Biochemist: The target is a DUF3303 domain-containing protein from Methanosarcinaceae: MLFLDISTWDPAERDKVMEHFKKLEVPDGIDIINQWIDLSGNRYFVLYEAESAEAYGAFNLPWTDICIIDSVPVMEAAEFMQLLPKYK

The starting nanobody, numbered sequentially along its chain, is: QVQLVESGGGLVQTGDSLRLSCAASGRTDNNRVLGWFRQAPGKERELVAAIIVFFGNTYYADFAKGRFTISRDNAKNMLYLRMSSLKPEDTAVYYCAAGNRVRNVYKRESYAYWGQGTQVTVSS

This is the structural model for those sequences.
């Protein structure tokens, strides 16, 4: 399942968040496709696949004490256009 | 699309230090993770150390912690492994590896490109 996560932290926590990035662990069942840092500050964007709820949890839970994670399930737009008619 | 060439292997004595080098060429701007693996005779290829390119995070196998250091020179497209306090059990072929995705850095399947390897032999 494909996710776009938007992680936001308090400016006061920035150095702690950067230490977390230096120690990032990528568990089995996670495939990071792309990642970006917000140039306005204090946000990180990651596009990734998670194979299971356990992989999703292993990837995100270590951050939940320092970041607010807006985790959005996504689909490529072309694929979505094939899905939508099934539910009309 | 990425070519990796290791150098710096050889025969050394127990307790010696050695630095391995890996020259990367081709489409190296797409590399996201770089690693050193080793394979002893009769064993599976195992991670020694890895680095995530954009964040500079480093990861080590338990046997390498405190003895080995991975580093890179972005300007020269070079990856290094400094090995100290070498032991006979460190004898192996050492491989440079690169991947275009960030996955579990400890798994060989996370790396798409591999060098031909350099032999390190540690005599007692």
């Amino acid at each position: 399942m494909l996710f776009l996560d938007i992680s936001t932290w308090d400016p006061a926590e920035r150095d702690k968040v950067m230490e977390h990035f230096k120690k990032l662990e990528v568990p089995d069942g996670i495939d990071i496709i792309n990642q970006w840092i917000d140039l306005s500050g204090n946000r990180y964007f990651v596009l990734y696949e998670a194979e299971s709820a356990e992989a999703y949890g292993a990837f995100n839970l270590p951050w939940t004490d320092i970041c607010i994670i807006d985790s959005v399930p996504v689909m490529e737009a072309a694929e979505f256009m094939q899905l939508l008619p099934k539910y009309k | 699309q990425v070519q990796l060439v290791e150098s710096g292997g050889g025969l050394v004595q127990t307790g010696d230090s050695l630095r391995l080098s890996c020259a990367a060429s081709g489409r190296t701007d797409n590399n996201r993770v770089l690693g050193w693996f080793r394979q002893a005779p009769g064993k599976e290829r195992e991670l020694v150390a890895a680095i995530i390119v954009f964040f500079g995070n480093t990861y080590y196998a338990d046997f390498a912690k405190g003895r080995f250091t991975i580093s890179r020179d972005n300007a020269k497209n070079m990856l290094y492994l400094r090995m100290s306090s070498l032991k006979p059990e460190d004898t192996a072929v050492y491989y440079c590896a690169a991947g275009n995705r960030v996955r579990n850095v400890y798994k060989r399947e996370s790396y798409a490109y591999w060098g031909q390897g350099t032999q390190v032999t540690v005599s007692s």

How does it sit?

Structural biologist: Every structure and outcome here is computed rather than measured. In CDR2, Phe55 rests on the target's helical Phe21, while Asn57 and Tyr59 hydrogen-bond to nearby target backbone. In CDR3, Val102 pairs backbone to backbone with the target's strand at Ile32. Arg101 and Arg103 form salt bridges with target Asp31, and Asn104 and Lys107 engage target Asp28.

Biochemist: What does Y59F/R103Y/N104R do?

Structural biologist: Tyr59 hydrogen-bonds to the backbone of target Leu24, while Arg103 and Asn104 hold the two aspartates. The mutant is a much poorer predicted binder, with no reliable pose. Disturbing three polar contacts together may be too costly.

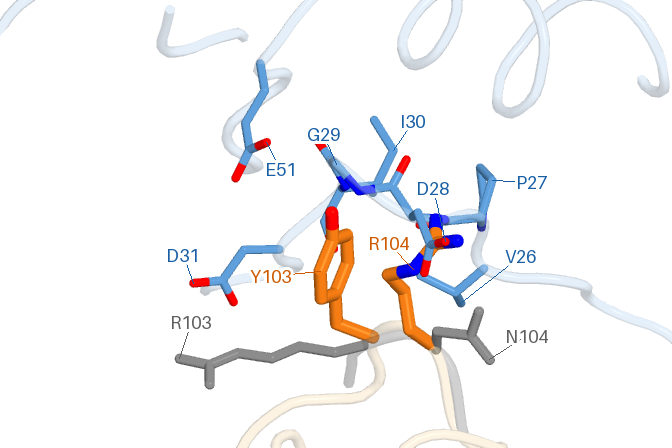
R103Y/N104R overlaid on the earlier pose near target Asp28 and Asp31, with old side chains gray, new ones orange and target residues blue. The close-ups each come from a single predicted structure, whose polar contacts are dashed; some don't hold up in repeat predictions, and the text doesn't count them.

Biochemist: And F55L/N104E/K107R?

Structural biologist: Phe55 covers target Phe21, and the other two face target Asp28. Predicted affinity is far lower, and the placement is uncertain. Glutamate could repel Asp28, and leucine offers less surface than a ring, but the effects cannot be separated.

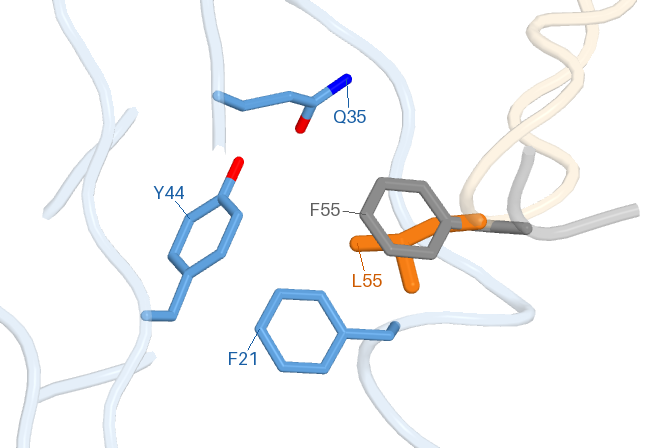
F55L beside target Phe21, Gln35 and Tyr44.

Biochemist: What about N30S/V102I/K107R?

Structural biologist: Asn30 in CDR1 has no lasting contact, Val102 lies against target Ile32, and Lys107 pairs with target Asp28. This is expected to be a stronger binder and becomes the running best. Ile102 keeps the backbone pairing and Arg107 the salt bridge. Isoleucine remains branched and suited to a strand while adding hydrophobic surface, one possible source of the gain.

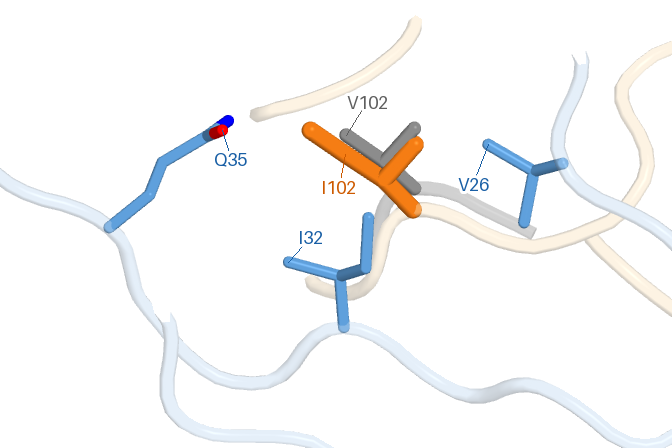
V102I among target Val26, Ile32 and Gln35.

Biochemist: How does Y59I/R101I/I102N compare with that?

Structural biologist: Tyr59 bonds to target Leu24, Arg101 touches target Asp31 and Ile33, and Ile102 sits on target Ile32. Predicted affinity is much lower, with no convincing pose. Losing a salt bridge and putting a polar group against Ile32 could both hurt.

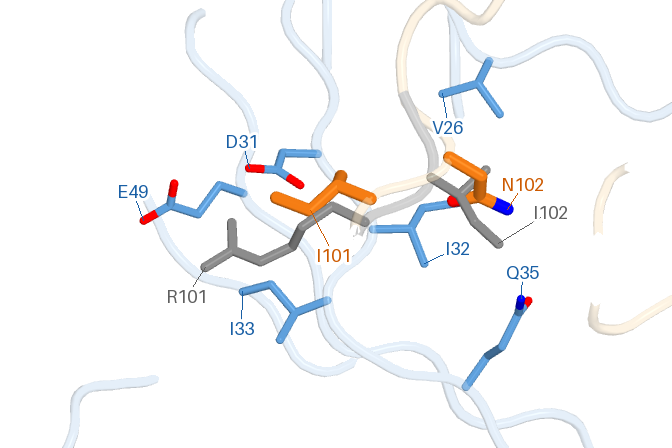
R101I/I102N overlaid on the earlier pose near target Asp31, Ile32 and Ile33.

Biochemist: And Y59I/R101Q/I102R, at the same positions?

Structural biologist: The same contacts are at stake. It too is a far poorer predicted binder without a dependable pose. A positive charge at 102 apparently cannot compensate for the one lost at 101, though both mutants also share Y59I.

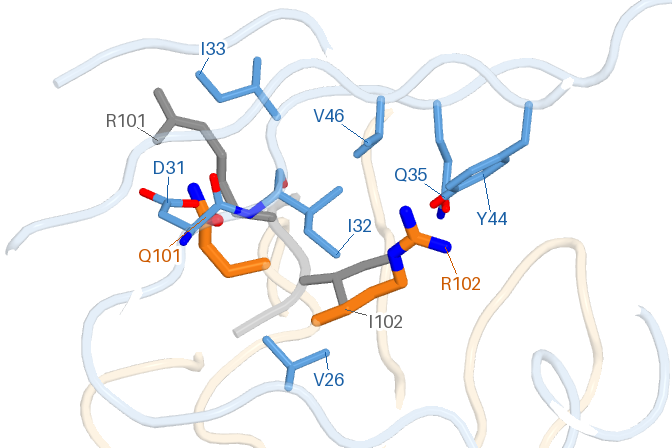
R101Q/I102R overlaid on the earlier pose near target Asp31, Ile32 and Gln35.

Biochemist: What happens with I52F/F54V/G99A?

Structural biologist: In the running best, Ile52 grazes target Leu24, Phe54 leans on target Gln35 and Ile37, and Gly99 makes no regular contact. The mutant is expected to be a weaker binder. Its pose is unresolved, so the cause stays open.

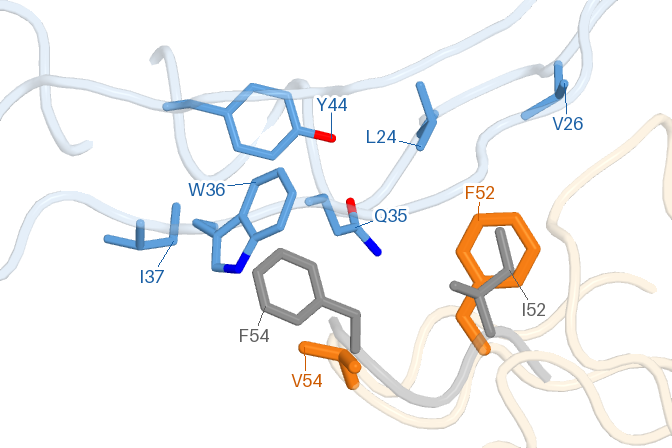
I52F/F54V with target Leu24, Val26, Gln35 and Ile37.

Biochemist: What about N100E alone?

Structural biologist: Asn100 in CDR3 has no stable contact with the target. Predicted affinity is higher, making this the running best. Glu100 makes none either, and Asn57 loses its bond to the backbone of target Lys22, so the contacts don't explain the gain.

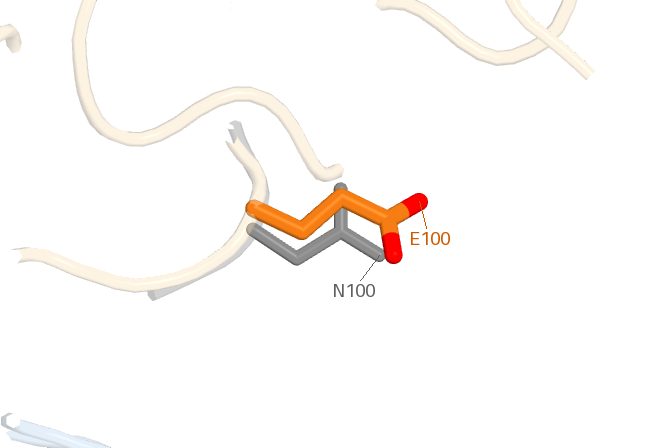
N100E, with no target residue close enough to draw.

Biochemist: And Y59F/V105P on top of that?

Structural biologist: Tyr59 packs against target Leu24 and bonds to its backbone, while Val105 has no consistent partner. Predicted affinity is about unchanged, so the running best stands. Phe59 brushes target Leu24 and Glu25, and Pro105 grazes target Val26, which Ile102 now packs against. That packing may offset the lost hydrogen bond.

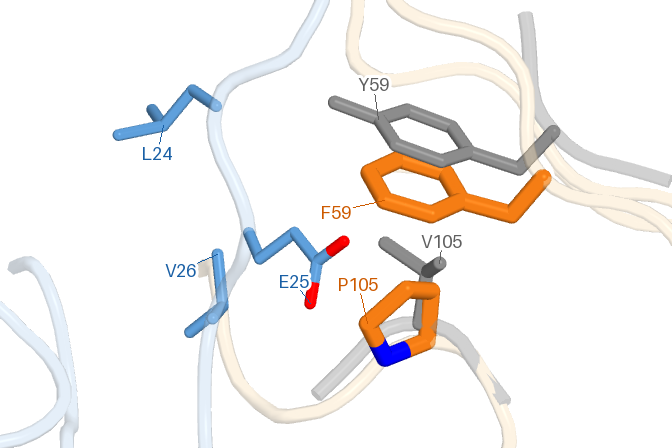
Y59F/V105P along target Leu24, Glu25 and Val26.

Biochemist: How does I52Y/V105P fare?

Structural biologist: Ile52 only skims target Leu24, and Val105 lacks a regular contact. This is a much poorer predicted binder. Tyr52 packs against target Val26, Pro105 finds no partner, and Asn57 regains its bond to target Lys22. Added contacts evidently need not mean a better fit.

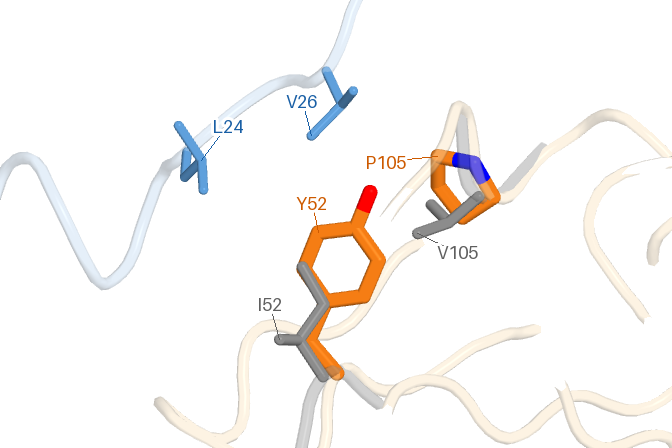
I52Y/V105P near target Leu24 and Val26.

Biochemist: What does F54L/R107G do?

Structural biologist: Phe54 lies on target Gln35 and Ile37, and Arg107 pairs with target Asp28. It is expected to be a far weaker binder, with no trustworthy pose. Glycine removes the salt bridge and may loosen CDR3, although Leu54 could contribute.

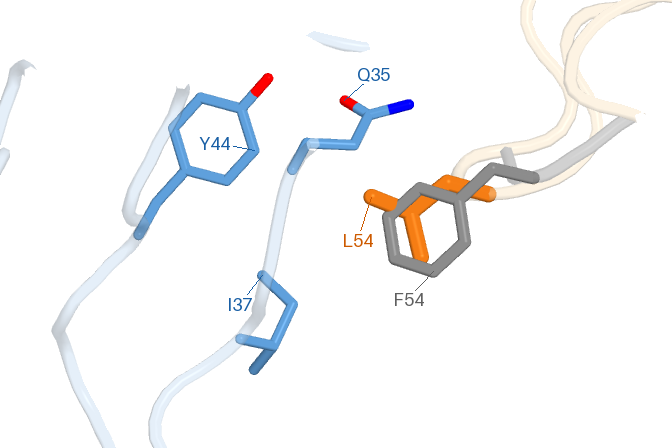
F54L beside target Gln35, Ile37 and Tyr44.

Biochemist: And F54L/I102M/R107Y?

Structural biologist: That affects those same contacts, plus Ile102's on target Ile32. Predicted affinity is again much lower and the pose uncertain. Both mutants lose the charge facing Asp28, a plausible cause, but both also carry Leu54.

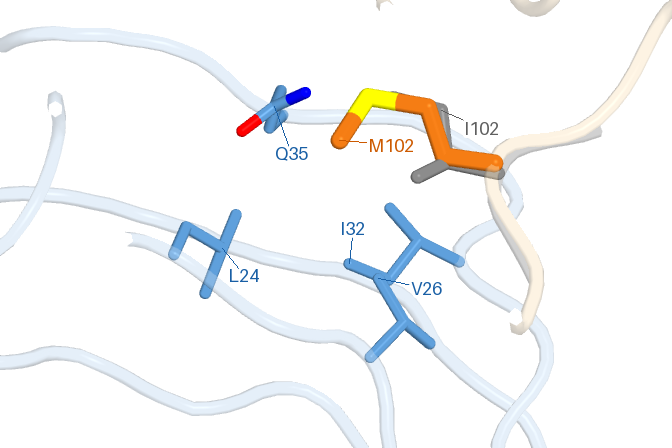
I102M among target Leu24, Val26, Ile32 and Gln35.

Biochemist: What about I52L/R103S?

Structural biologist: Ile52 lightly touches target Leu24, while Arg103 lies against target Asp31 in a salt bridge. The result is a far poorer predicted binder that cannot be placed reliably. Serine is short and uncharged, so the lost bridge is the likelier cause.

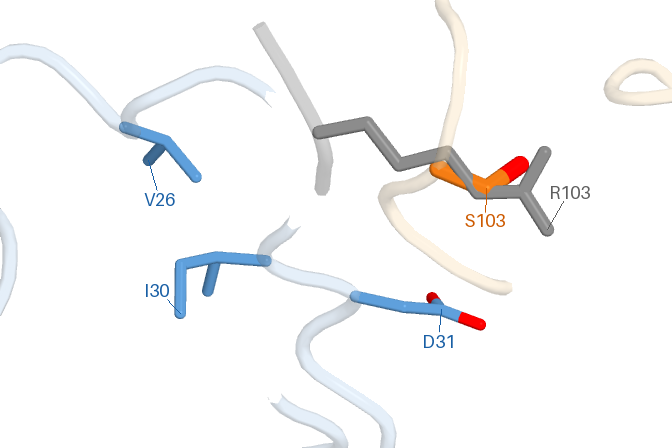
R103S near target Val26, Ile30 and Asp31.

Biochemist: And I52Y by itself?

Structural biologist: It replaces that light touch on target Leu24. Predicted affinity is much lower. Tyr52 just grazes target Leu24 and Val26, while Tyr59 gains packing on target Glu25 and Asn57 bonds to target Lys22. The larger ring may not settle in these surroundings.

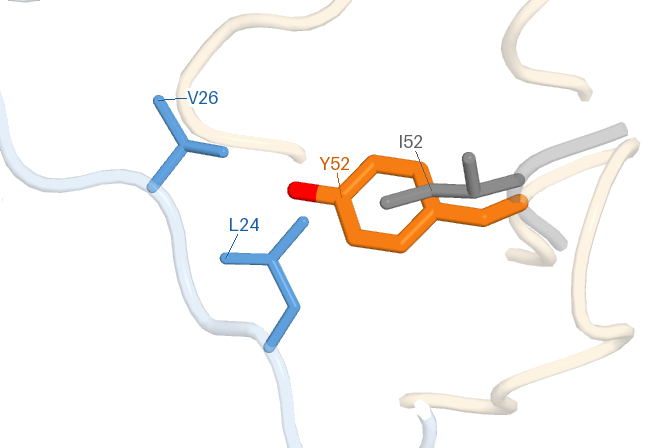
I52Y beside target Leu24 and Val26.

Biochemist: What happens with F54A/Y59F/V105P?

Structural biologist: Phe54 covers target Gln35 and Ile37, Tyr59 bonds to target Leu24, and Val105 has no steady partner. This is a better predicted binder and the new running best. Ala54 hardly reaches Gln35, Asn57 trades the backbone of target Phe21 for that of Leu24, and Ile102 gains packing on target Val26. The other two swaps were neutral together, so F54A makes the difference in their company, perhaps by letting CDR2 reseat.

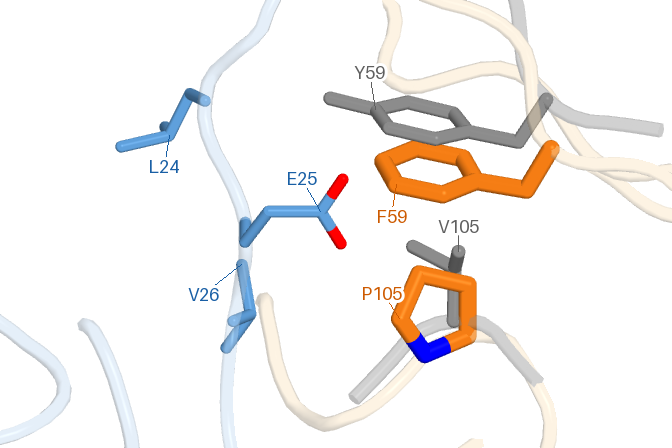
Y59F/V105P with target Leu24, Glu25 and Val26.

Biochemist: And V53I/G99A?

Structural biologist: Neither Val53 nor Gly99 keeps contact with the target. The mutant is expected to be a stronger binder and is carried forward. Neither new residue gains a contact, and Phe55 loses one with target Gln35. The loops might be better supported, but the interface offers no explanation.

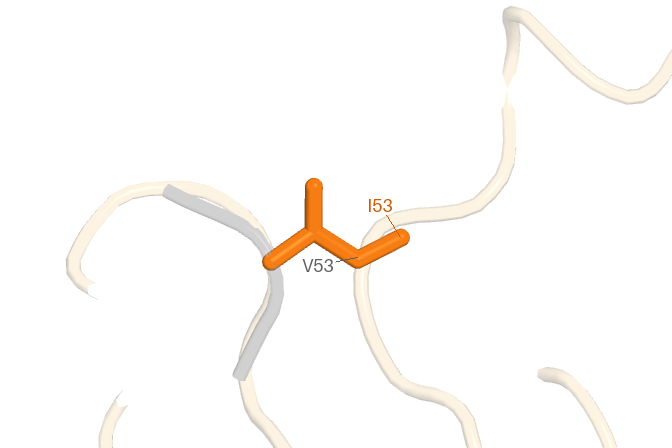
V53I, with no target residue near enough to show.

Biochemist: What about N31L/V33S/I52Y?

Structural biologist: Asn31 and Val33 in CDR1 have no lasting contacts, and Ile52 now skims target Val26. Predicted affinity is higher, so this becomes the running best. Tyr52 packs against Val26 and hydrogen-bonds to its backbone, Phe59 settles onto target Leu24 and Glu25, and Asn57 bonds to target Lys22 again. Since I52Y alone hurt earlier, context seems decisive. The smaller Ser33 or the intervening swaps may make room for the ring.

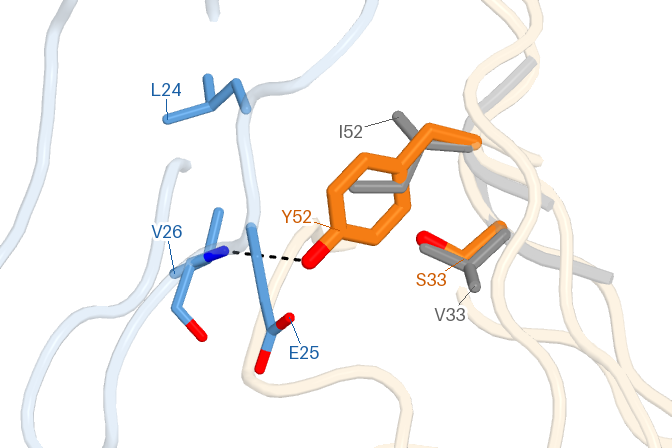
V33S/I52Y near target Leu24, Glu25 and Val26.

Biochemist: Which design is best overall?

Structural biologist: That last mutant, a far better predicted binder than the start, with a confidently modelled interface: QVQLVESGGGLVQTGDSLRLSCAASGRTDSLRSLGWFRQAPGKERELVAAIYIAFGNTFYADFAKGRFTISRDNAKNMLYLRMSSLKPEDTAVYYCAAAERIRNPYRRESYAYWGQGTQVTVSS

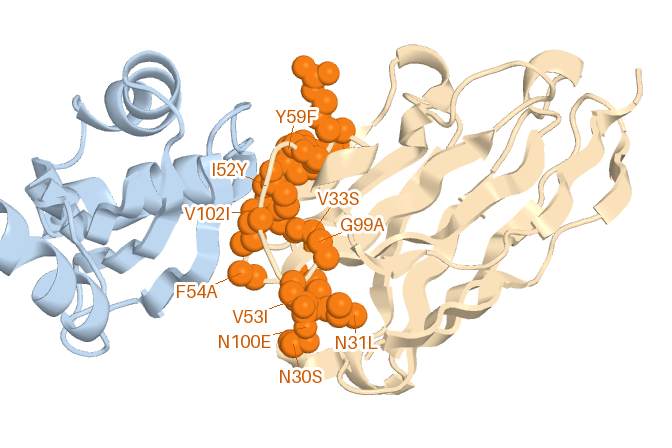
The final complex, with the target pale blue, the binder pale orange and side chains that differ from the start as orange spheres.

Biochemist: So what does this target want from a binder?

Structural biologist: The predictions favor positive charge facing its two aspartates: Arg101 and Arg103 at Asp31, and Arg107 with neutral Asn104 at Asp28. Between the first two arginines, they favor a branched hydrophobic residue at 102, paired with the target's strand at Ile32.

In CDR2, they favor Phe55 against target Phe21 and Ile37, Asn57 bonding to the target's backbone, and a small alanine at 54. The target's Leu24 to Val26 loop takes rings from Tyr52, Phe59, Pro105 and Tyr106.

They disfavor removing those positive charges, an acid facing Asp28, and polar side chains at 102, though all these came with other swaps. They also warn against tyrosine at 52 without supporting changes elsewhere in the binder.